# Fitting an antibody to a PadR-like regulator

How can an antibody grip a surface where charged, aromatic and greasy side chains sit side by side? Covering a hydrophobic group is usually favorable, but covering a charge strips away water that something must replace. That was the problem posed by a site spanning helices, strands and loops on a PadR-like family transcriptional regulator from Eubacteriales.

Target sequence: MADFENQLKKGILSMLVLKLLKEKDMYGYEIIQKLEELSEGYHSLKEGTLYPMLYKFEDKGWVESYKVSFDEERKIPRKYYKITEHGKIEAFNQDMAWHILNEKTNKVLKYIDNKGGGNL

Starting antibody Fv: VH: EVQLQQSGPELVKPGASVKISCKASGYSETDYVINWVKQSHGKNLEWIGLIQSDDGKTRYNQKFKGKATLTVDKSSRTAYMELLSLTSEDSAVYYCARHDLQTAAMDVWGAGTTVTVSS VL: DIQMTQTTSSLSASLGDRVTISCRASQDIDNELHWYQQKPDGTVNLLIFYASLLHSGVPSRFSGSGSGTDYSLTISNLEQEDIATYFCQQVYSSPLTFGGGTKLEIK

Computed backbone of the complex, before any changes:
């Protein structure tokens, strides 16, 4: 049960991270904290999973990173991630794929449940 | 494995200056940031400032401007802190620590350098 | 500057105990708080980053919690190796500031 659930979660993390970066530029901890906050702890993203994913996103051209300038204010130096135009397209495509998968999967489940109702 | 090796203890007289070093090893990356931290009487930790290893840019705690000067030698992967116009209040253990750009945490610390200012 | 306060400067507990160390910020720091362990020999280790996230290799008996201005570090099943001084640190704004530390002793 937990193994199956974890596999489902892993399959959508890319979509969720790209979607968050569409809202604004974030550093790694902001992504982790925001995902946990919005999912009420259901999606718990660790640094050991997040940073390899962000590296892959950079390699694919979906995000880019930059360091905050020392000339600005009281901010502490951090590496920020920004979604690119290619990344926005990919985020849209992954979001659409998720909705289609969810819709079609639920059709199968609903059909099966209705066929099995009352006789089992 | 990332390690920070600090120079040995210093015994100095009031009014003198001292320069302590922090050599980074085990890095596969060239873009890192080094913090310096003062620990007085084995208790209080105070952030002195940080320096970027790639371009030498610094950020100081205002309390330590004029007291501490941070520099870096890229070729030797060594960061330095010079303390000026020493008084007994500068007697402390001084740590260097790597600044993780992802979290702003000090994730690797040197062993510390004891500076003793004797009258 | 943001002041970090650890009101308990030292604390004694027995092996196997659960202890909680408090840290208060002078303003909301949005969970941008780290916890460090300093062993008696002076060795400093990162334990918790961003209030609640365990650093790699840190035992699960360590946990962090809190938000806004009030944060805590909890150690369950206290072990001999946990003899240390524990410091909180804010990274919300420059200058970086630390709490005064809480020294933990085991009887």
């Amino acid at each position: 049960m937990a193994d199956f659930e974890n596999q489902l979660k892993k399959g959508i993390l890319s979509m969720l991270v790209l979607k968050l970066l569409k809202e604004k530029d974030m550093y790694g901890y902001e992504i982790i904290q925001k995902l946990e906050e919005l999912s009420e702890g259901y999606h718990s993203l660790k640094e050991g999973t997040l940073y390899p994913m962000l590296y892959k996103f950079e390699d694919k051209g979906w995000v880019e990173s930059y360091k905050v300038s020392f000339d600005e204010e009281r901010k502490i130096p951090r590496k920020y991630y920004k979604i690119t135009e290619h990344g926005k397209i990919e985020a849209f495509n992954q979001d659409m794929a998720w909705h289609i998968l969810n819709e079609k999967t639920n059709k199968v489940l609903k059909y099966i449940d209705n066929k099995g109702g009352g006789n089992l | 494995e990332v390690q920070l090796q600090q120079s040995g203890p210093e015994l100095v007289k009031p009014g003198a200056s001292v320069k302590i070093s922090c050599k980074a090893s085990g890095y596969s990356e060239t873009d890192y940031v080094i913090n310096w931290v003062k620990q007085s009487h084995g208790k209080n930790l105070e952030w002195i400032g940080l320096i970027q290893s790639d371009d030498g840019k610094t950020r100081y705690n205002q309390k330590f401007k004029g007291k501490a000067t941070l520099t870096v030698d890229k070729s030797s992967r060594t960061a330095y802190m010079e303390l000026l116009s020493l008084t007994s209040e500068d007697s402390a253990v001084y740590y260097c620590a790597r600044h993780d750009l992802q979290t702003a945490a000090m994730d690797v610390w040197g062993a510390g350098t004891t500076v003793t200012v004797s009258s | 500057d943001i002041q970090m306060t650890q009101t308990t400067s030292s604390l004694s507990a027995s092996l196997g105990d659960r202890v909680t160390i408090s840290c208060r910020a002078s303003q909301d720091i949005d969970n941008e708080l780290h916890w460090y362990q300093q062993k008696p020999d002076g060795t400093v280790n990162l334990l918790i980053f961003y209030a609640s996230l365990l650093h790699s290799g840190v035992p699960s008996r360590f946990s962090g919690s809190g938000s806004g201005t009030d944060y805590s570090l909890t150690i369950s099943n206290l072990e001999q190796e946990d003899i240390a001084t524990y410091f909180c640190q804010q990274v919300y704004s420059s200058p970086l500031t630390f709490g005064g530390g809480t020294k933990l002793e085991i009887k």

Every structure and outcome below is a computational prediction, and none has been checked in the lab. Binder residues are marked VH or VL and numbered sequentially along each chain, without an antibody numbering scheme.

## Design 1: VH Q52F

VH Q52F, in CDR-H2, was predicted to be harmless but no improvement on the start. The glutamine had rested against target K67 and F70. Phenylalanine kept both contacts and reached target P77, while VL F49 lost touch with target E47. A larger hydrophobic surface apparently bought nothing overall, and the edit was dropped.

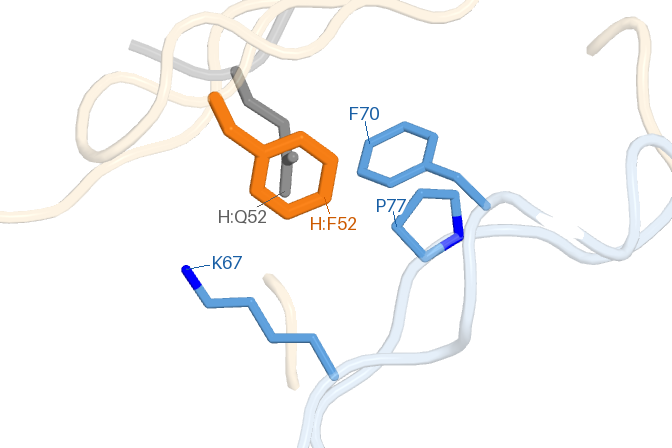
VH Q52F is shown with the old side chain in gray, the new one in orange, and target K67, F70 and P77 in blue. Throughout, dashed lines are the polar contacts of just the one model drawn; the discussion ignores those that don't recur across predictions.

## Design 2: VH H99N / VL Y50E

With VH H99N / VL Y50E, predicted binding was weaker than at the start. In CDR-H3, the histidine had hydrogen-bonded to the backbone of target P77, whereas asparagine found no lasting partner. In CDR-L2, glutamate traded the tyrosine's packing against target Y29 for a salt bridge to target R78.

Elsewhere, VH T103 met target Y29, but VH L101 left target K67 and VL F49 left target E47. The new salt bridge seemingly could not cover the losses, though either edit could have been responsible. Neither was kept.

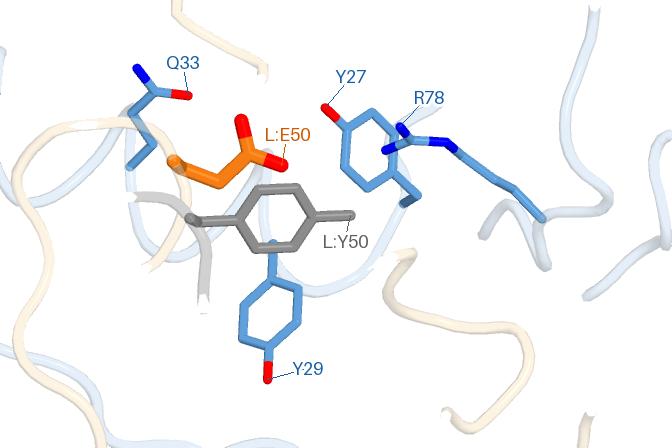
VL Y50E is shown with target Y27, Y29, Q33 and R78.

## Design 3: VL Y50F

VL Y50F left predicted binding about where it started. Phenylalanine lay against target Y29 just as tyrosine had, suggesting that the ring did the useful work and the hydroxyl was dispensable in this setting. The starting design stayed in place.

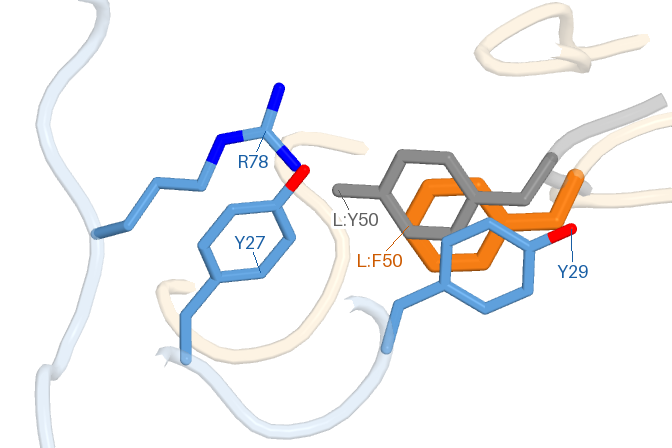
VL Y50F appears beside target Y27, Y29 and R78.

## Design 4: VH L101G

VH L101G was predicted to be very harmful and was discarded. This CDR-H3 leucine had nestled against target K67, P77 and R78, while its backbone hydrogen-bonded to that of target K79. With glycine, the complex could not be modelled reliably, so there were no new contacts to interpret. Removing the side chain probably cost packing and may also have made the loop too flexible.

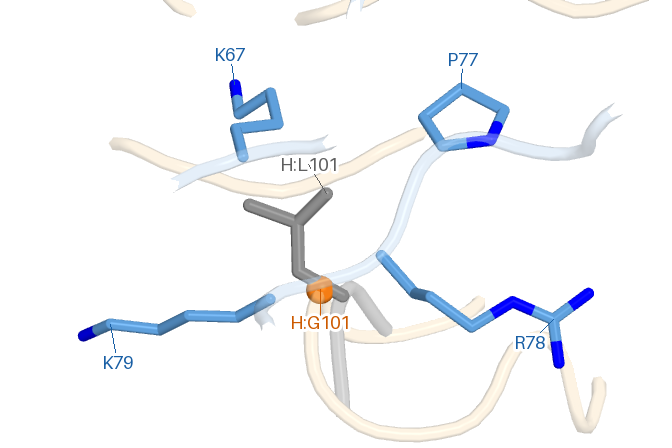
The site of VH L101G is shown with target K67, P77, R78 and K79.

## Design 5: VH D31I / VH D54E

The pair VH D31I / VH D54E weakened predicted binding relative to the start and was set aside. Both aspartates, in CDR-H1 and CDR-H2 respectively, had formed salt bridges with target K67. Glutamate preserved its bridge, but isoleucine made no consistent contact, and VH Q102 slipped off target K79. Losing an acid near the lysine was a plausible cause, although the edits were not tried separately.

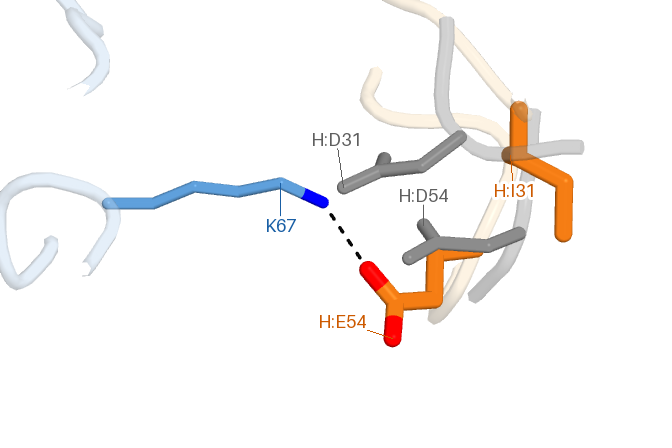
VH D31I / VH D54E is shown with target K67.

## Design 6: VH Q52E / VL V91I

The pair VH Q52E / VL V91I strengthened predicted binding relative to the start. Where glutamine had simply leaned on target K67 and F70, glutamate formed a salt bridge with K67, hydrogen-bonded to target S69 and touched target P77. In CDR-L3, the valine's backbone hydrogen bond to target R78 gave way to isoleucine packing against target I76.

VH Q102 also gained a backbone hydrogen bond to target Y51 while leaving target K79, and VL S94 stopped packing against target R74. Better charge pairing and a snugger hydrophobic fit may both have contributed. Both edits were carried forward in the best design so far.

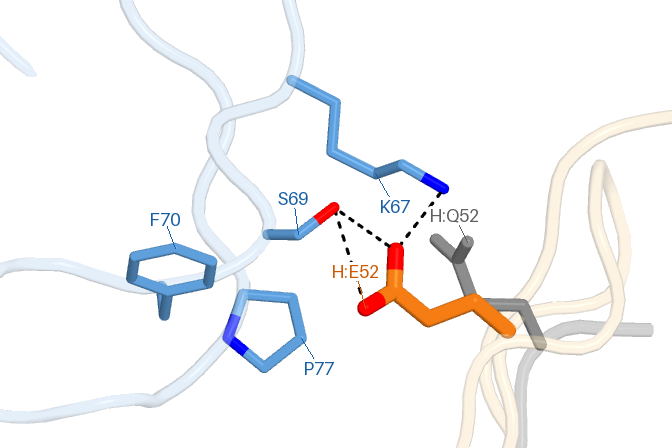
VH Q52E is shown among target K67, S69, F70 and P77.

## Design 7: VH E52L / VL F49V

Compared with design 6, VH E52L / VL F49V was predicted to be harmful. Leucine lay against target K67 and F70 but could supply neither the salt bridge nor the hydrogen bond to target S69. In the VL framework, valine lost the phenylalanine's contact with target E47.

The VH Q102 hydrogen bond to target Y51 and the VL I91 contact with target I76 also disappeared, despite new packing on target Y27 and R74. The result fitted a preference for an acid at VH 52 without isolating it. Both edits were dropped.

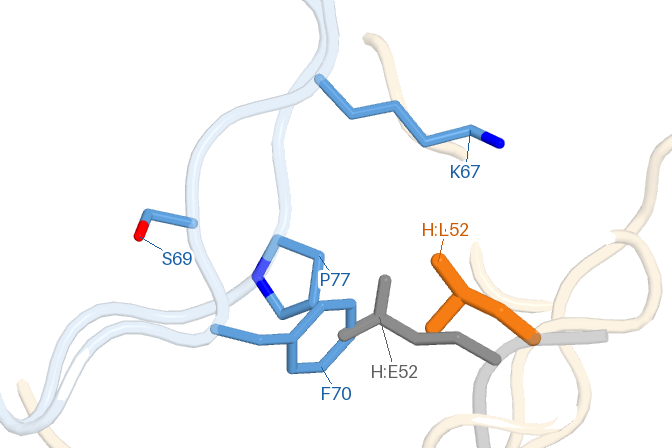
VH E52L appears with target K67, S69, F70 and P77.

## Design 8: VL E32Y / VL S56K

VL E32Y / VL S56K gave weaker predicted binding than the best design so far and was not retained. In CDR-L1, tyrosine replaced the salt bridge to target R78 with a hydrogen bond to target Y27 and packing against target Y29. In CDR-L2, the serine's backbone had hydrogen-bonded to target E47, which lysine only grazed despite its opposite charge. VL L53 gained contact with target I32, but the lost polar interactions may have been worth more than the additions.

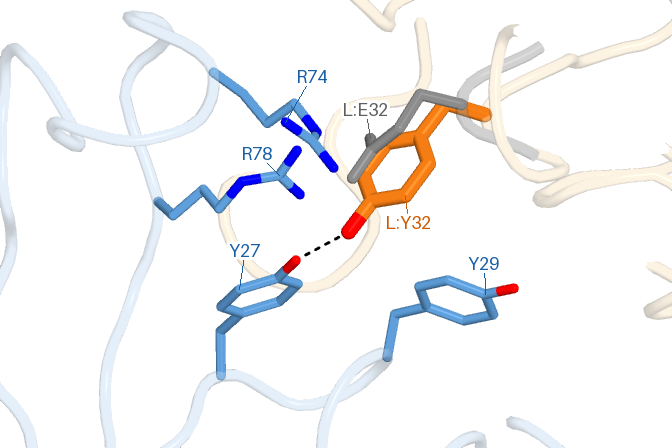
VL E32Y is shown with target Y27, Y29, R74 and R78.

## Design 9: VH A104S

VH A104S made no appreciable difference to predicted binding. This CDR-H3 alanine had sat against target I76, while serine only brushed target I76, P77 and R78. Nearby, VH V33 picked up contact with target P77. A small neutral hydroxyl seemed to fit without finding a firm partner, and design 6 remained the best design so far.

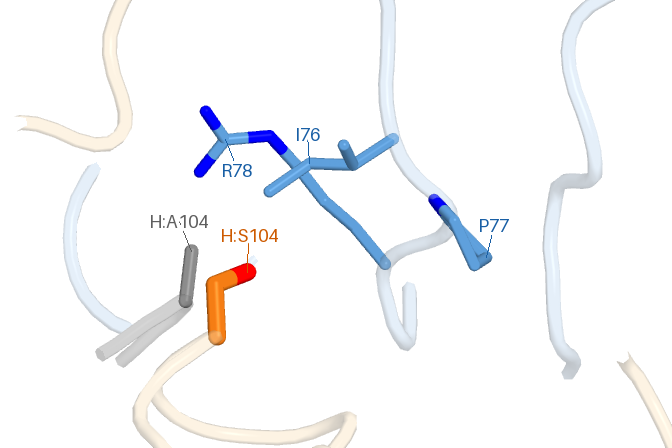
VH A104S appears beside target I76, P77 and R78.

## Design 10: VH L50E / VL L53H

Predicted binding was much weaker with VH L50E / VL L53H, and neither edit was kept. In CDR-H2, glutamate still lay against target P77, as leucine had, but gained no salt bridge. In CDR-L2, histidine exchanged the leucine's packing on target Y29 for glancing contacts with target Y29, I32 and L45. VH R59 also left target F70, while VH V33 met target P77.

Burying an unpaired charge against proline could have been costly, as could loosening the hydrophobic contact on the VL side. Their shares could not be separated.

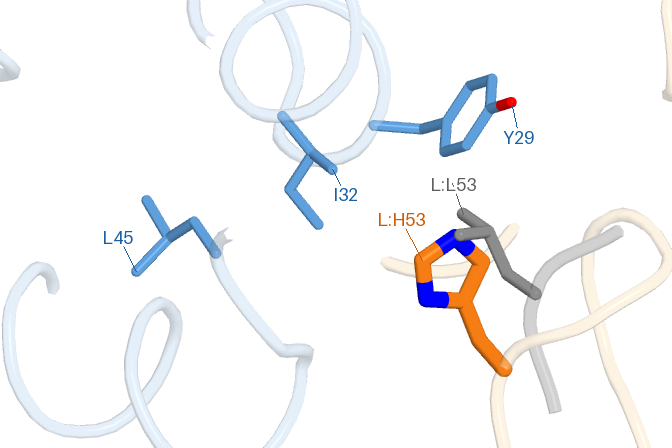
VL L53H is shown with target Y29, I32 and L45.

## Design 11: VH R59F / VH Q102I

VH R59F / VH Q102I was predicted to be harmful relative to design 6 and was abandoned. In CDR-H2, phenylalanine kept the arginine's contact with target F70 and added target S69. In CDR-H3, isoleucine packed against target G28 and Y51, but the glutamine's hydrogen bonds to target Y51 and Y81 were gone. VL S94 reached target F70, while VH D31 lost its salt bridge to target K67. Extra packing appeared to be a poor exchange for these polar contacts.

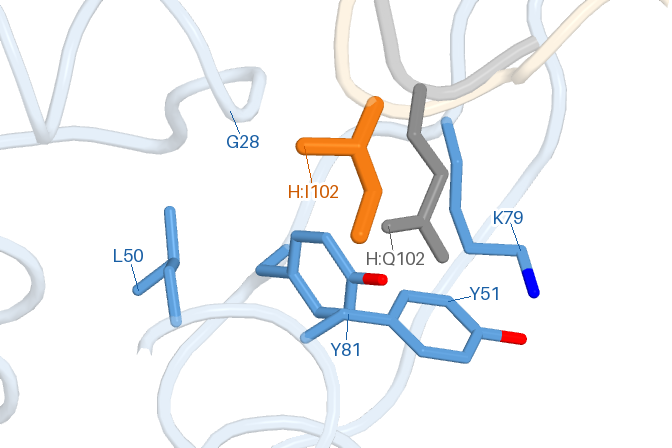
VH Q102I is shown with target residues including G28, Y51, K79 and Y81.

## Design 12: VH Q102Y / VL S94W

For VH Q102Y / VL S94W, predicted binding fell below that of the best design so far. Tyrosine preserved the contacts with target Y51, replaced the hydrogen bond to target Y81 with packing, and both touched and hydrogen-bonded to target K79. In CDR-L3, serine had hardly reached target R74, whereas tryptophan spread across target F70 and R74 through P77 and bonded to the R74 backbone. CDR-L2 also gained contacts with target I32, E47 and G48.

This richer set of contacts did not explain the outcome. Both edits were dropped.

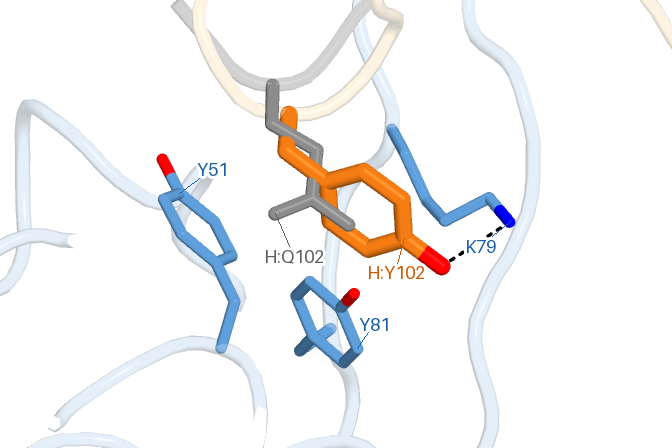
VH Q102Y appears with target Y51, K79 and Y81.

## Design 13: VH K57V

On its own, VH K57V was predicted to be harmful, so lysine stayed. This CDR-H2 residue had only skimmed target S69, and valine made no persistent contact, while VH Q102 gained packing against target Y81. These small changes offered no clear reason for the decline from design 6.

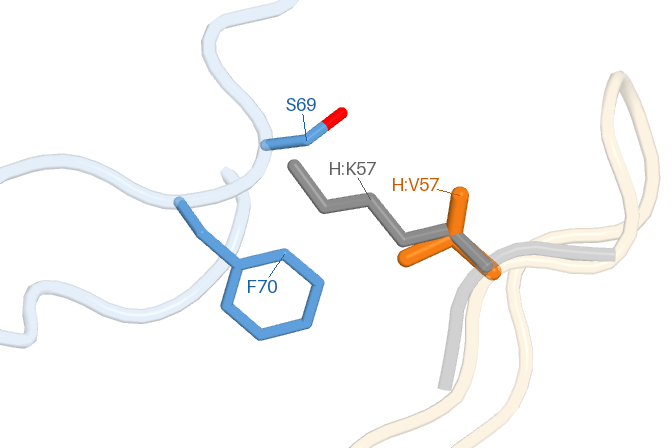
VH K57V is shown with target S69 and F70.

## Design 14: VL Y50D

VL Y50D weakened predicted binding against design 6 and was discarded. Tyrosine had packed against target Y29 and hydrogen-bonded to target R78. Aspartate formed a salt bridge with that arginine, but the Y29 contact vanished, as did the existing bridge from VL E32. VH Q102 also lost its hydrogen bond to target Y51, although VH A104 gained contact with target R78.

Together with designs 2 and 3, this suggested that VL 50 was better used for an aromatic ring than for an acid.

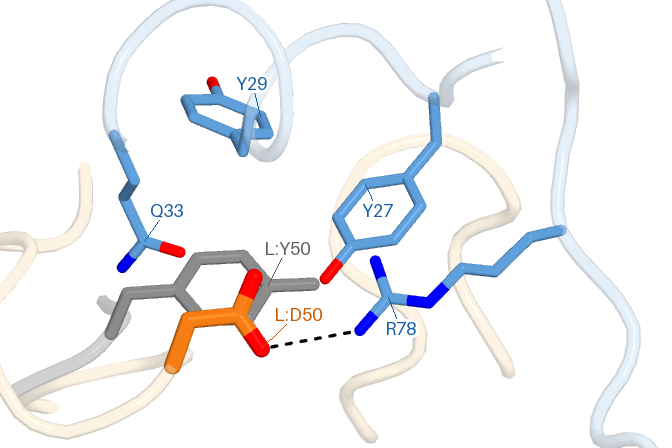
VL Y50D appears among target Y27, Y29, Q33 and R78.

## Design 15: VL D30N

VL D30N was predicted to be harmless, with no gain over the best design so far. The CDR-L1 aspartate had no regular partner on the target, and asparagine made only faint contact with target Q33. Charge at this peripheral position seemed to matter little, and the edit was not carried forward.

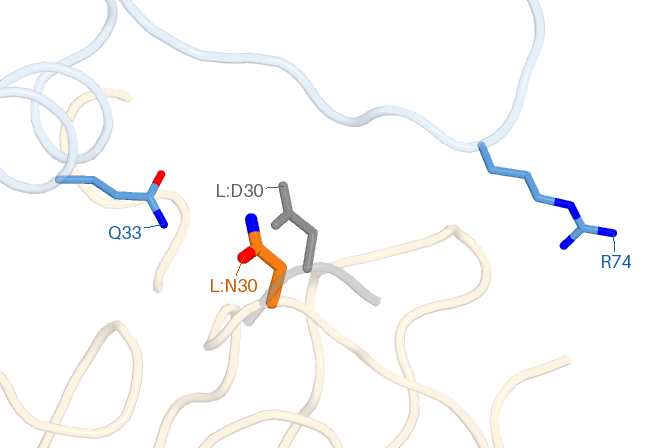
VL D30N is shown with target Q33 and R74.

## Design 16: VH A104D

VH A104D was predicted to be very helpful compared with design 6, and it was kept. Aspartate retained the alanine's packing against target I76 and added a salt bridge to target R78, while VL E32 held on to its own. VL L53 also reached target I32.

The gain came despite the loss of hydrogen bonds from the VH L101 backbone to target K79 and from VH Q102 to target Y81. Since serine here had changed little, the negative charge was the likely reason, beyond polarity alone.

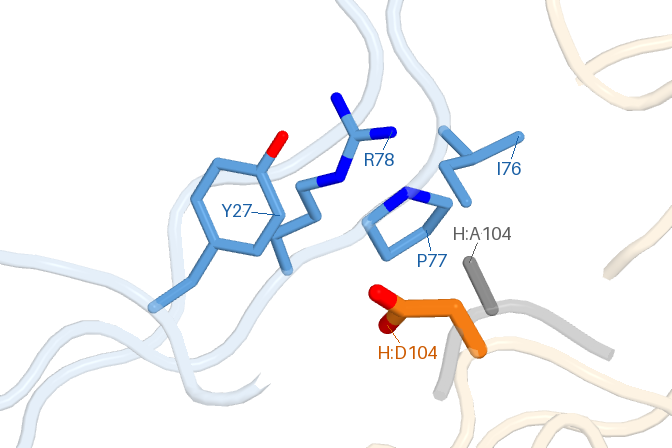
VH A104D is shown with target Y27, I76, P77 and R78.

## The final design: VH Q52E / VH A104D / VL V91I

Design 16 was the best overall, with much stronger predicted binding than the start and a confidently modelled interface.

Final sequence: VH: EVQLQQSGPELVKPGASVKISCKASGYSETDYVINWVKQSHGKNLEWIGLIESDDGKTRYNQKFKGKATLTVDKSSRTAYMELLSLTSEDSAVYYCARHDLQTDAMDVWGAGTTVTVSS VL: DIQMTQTTSSLSASLGDRVTISCRASQDIDNELHWYQQKPDGTVNLLIFYASLLHSGVPSRFSGSGSGTDYSLTISNLEQEDIATYFCQQIYSSPLTFGGGTKLEIK

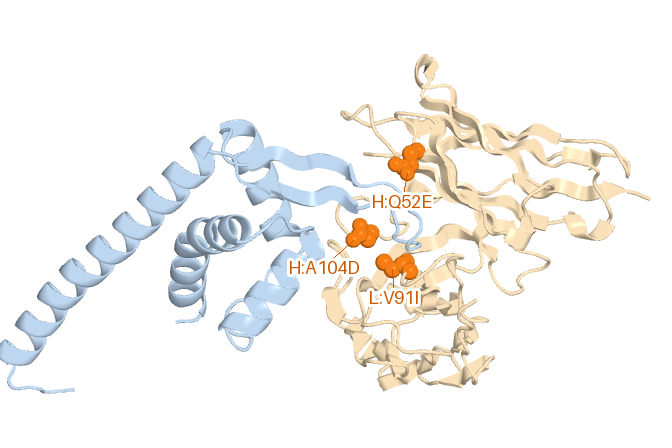
The whole final complex is shown with the target in pale blue, the binder in pale orange, and the side chains changed by VH Q52E / VH A104D / VL V91I as orange spheres.

## What this target wants from a binder

The predictions favored acids around two basic target residues: VH D31, E52 and D54 around target K67, and VH D104 and VL E32 around target R78. Aspartate at VH 104 had the clearest support, having been tried alone.

They also favored keeping hydrophobic packing beside those charges. VH L101 appeared central, VH L50 covered target F70 and P77, and VL I91 and L96 met target I76. Target Y29 suited an aromatic ring at VL 50, with VL L53 alongside. VH H99 and Q102 and VL S56 supplied hydrogen bonds, though their individual worth was not isolated, and lysine was preferred to valine at VH 57.

The predictions argued against glycine at VH 101, an acid at VL 50 and, less certainly, an acid at VH 50. Adding bulky aromatics for extra contact brought no predicted gain. What they favored most was an acid that reached a positive partner while leaving the surrounding packing intact.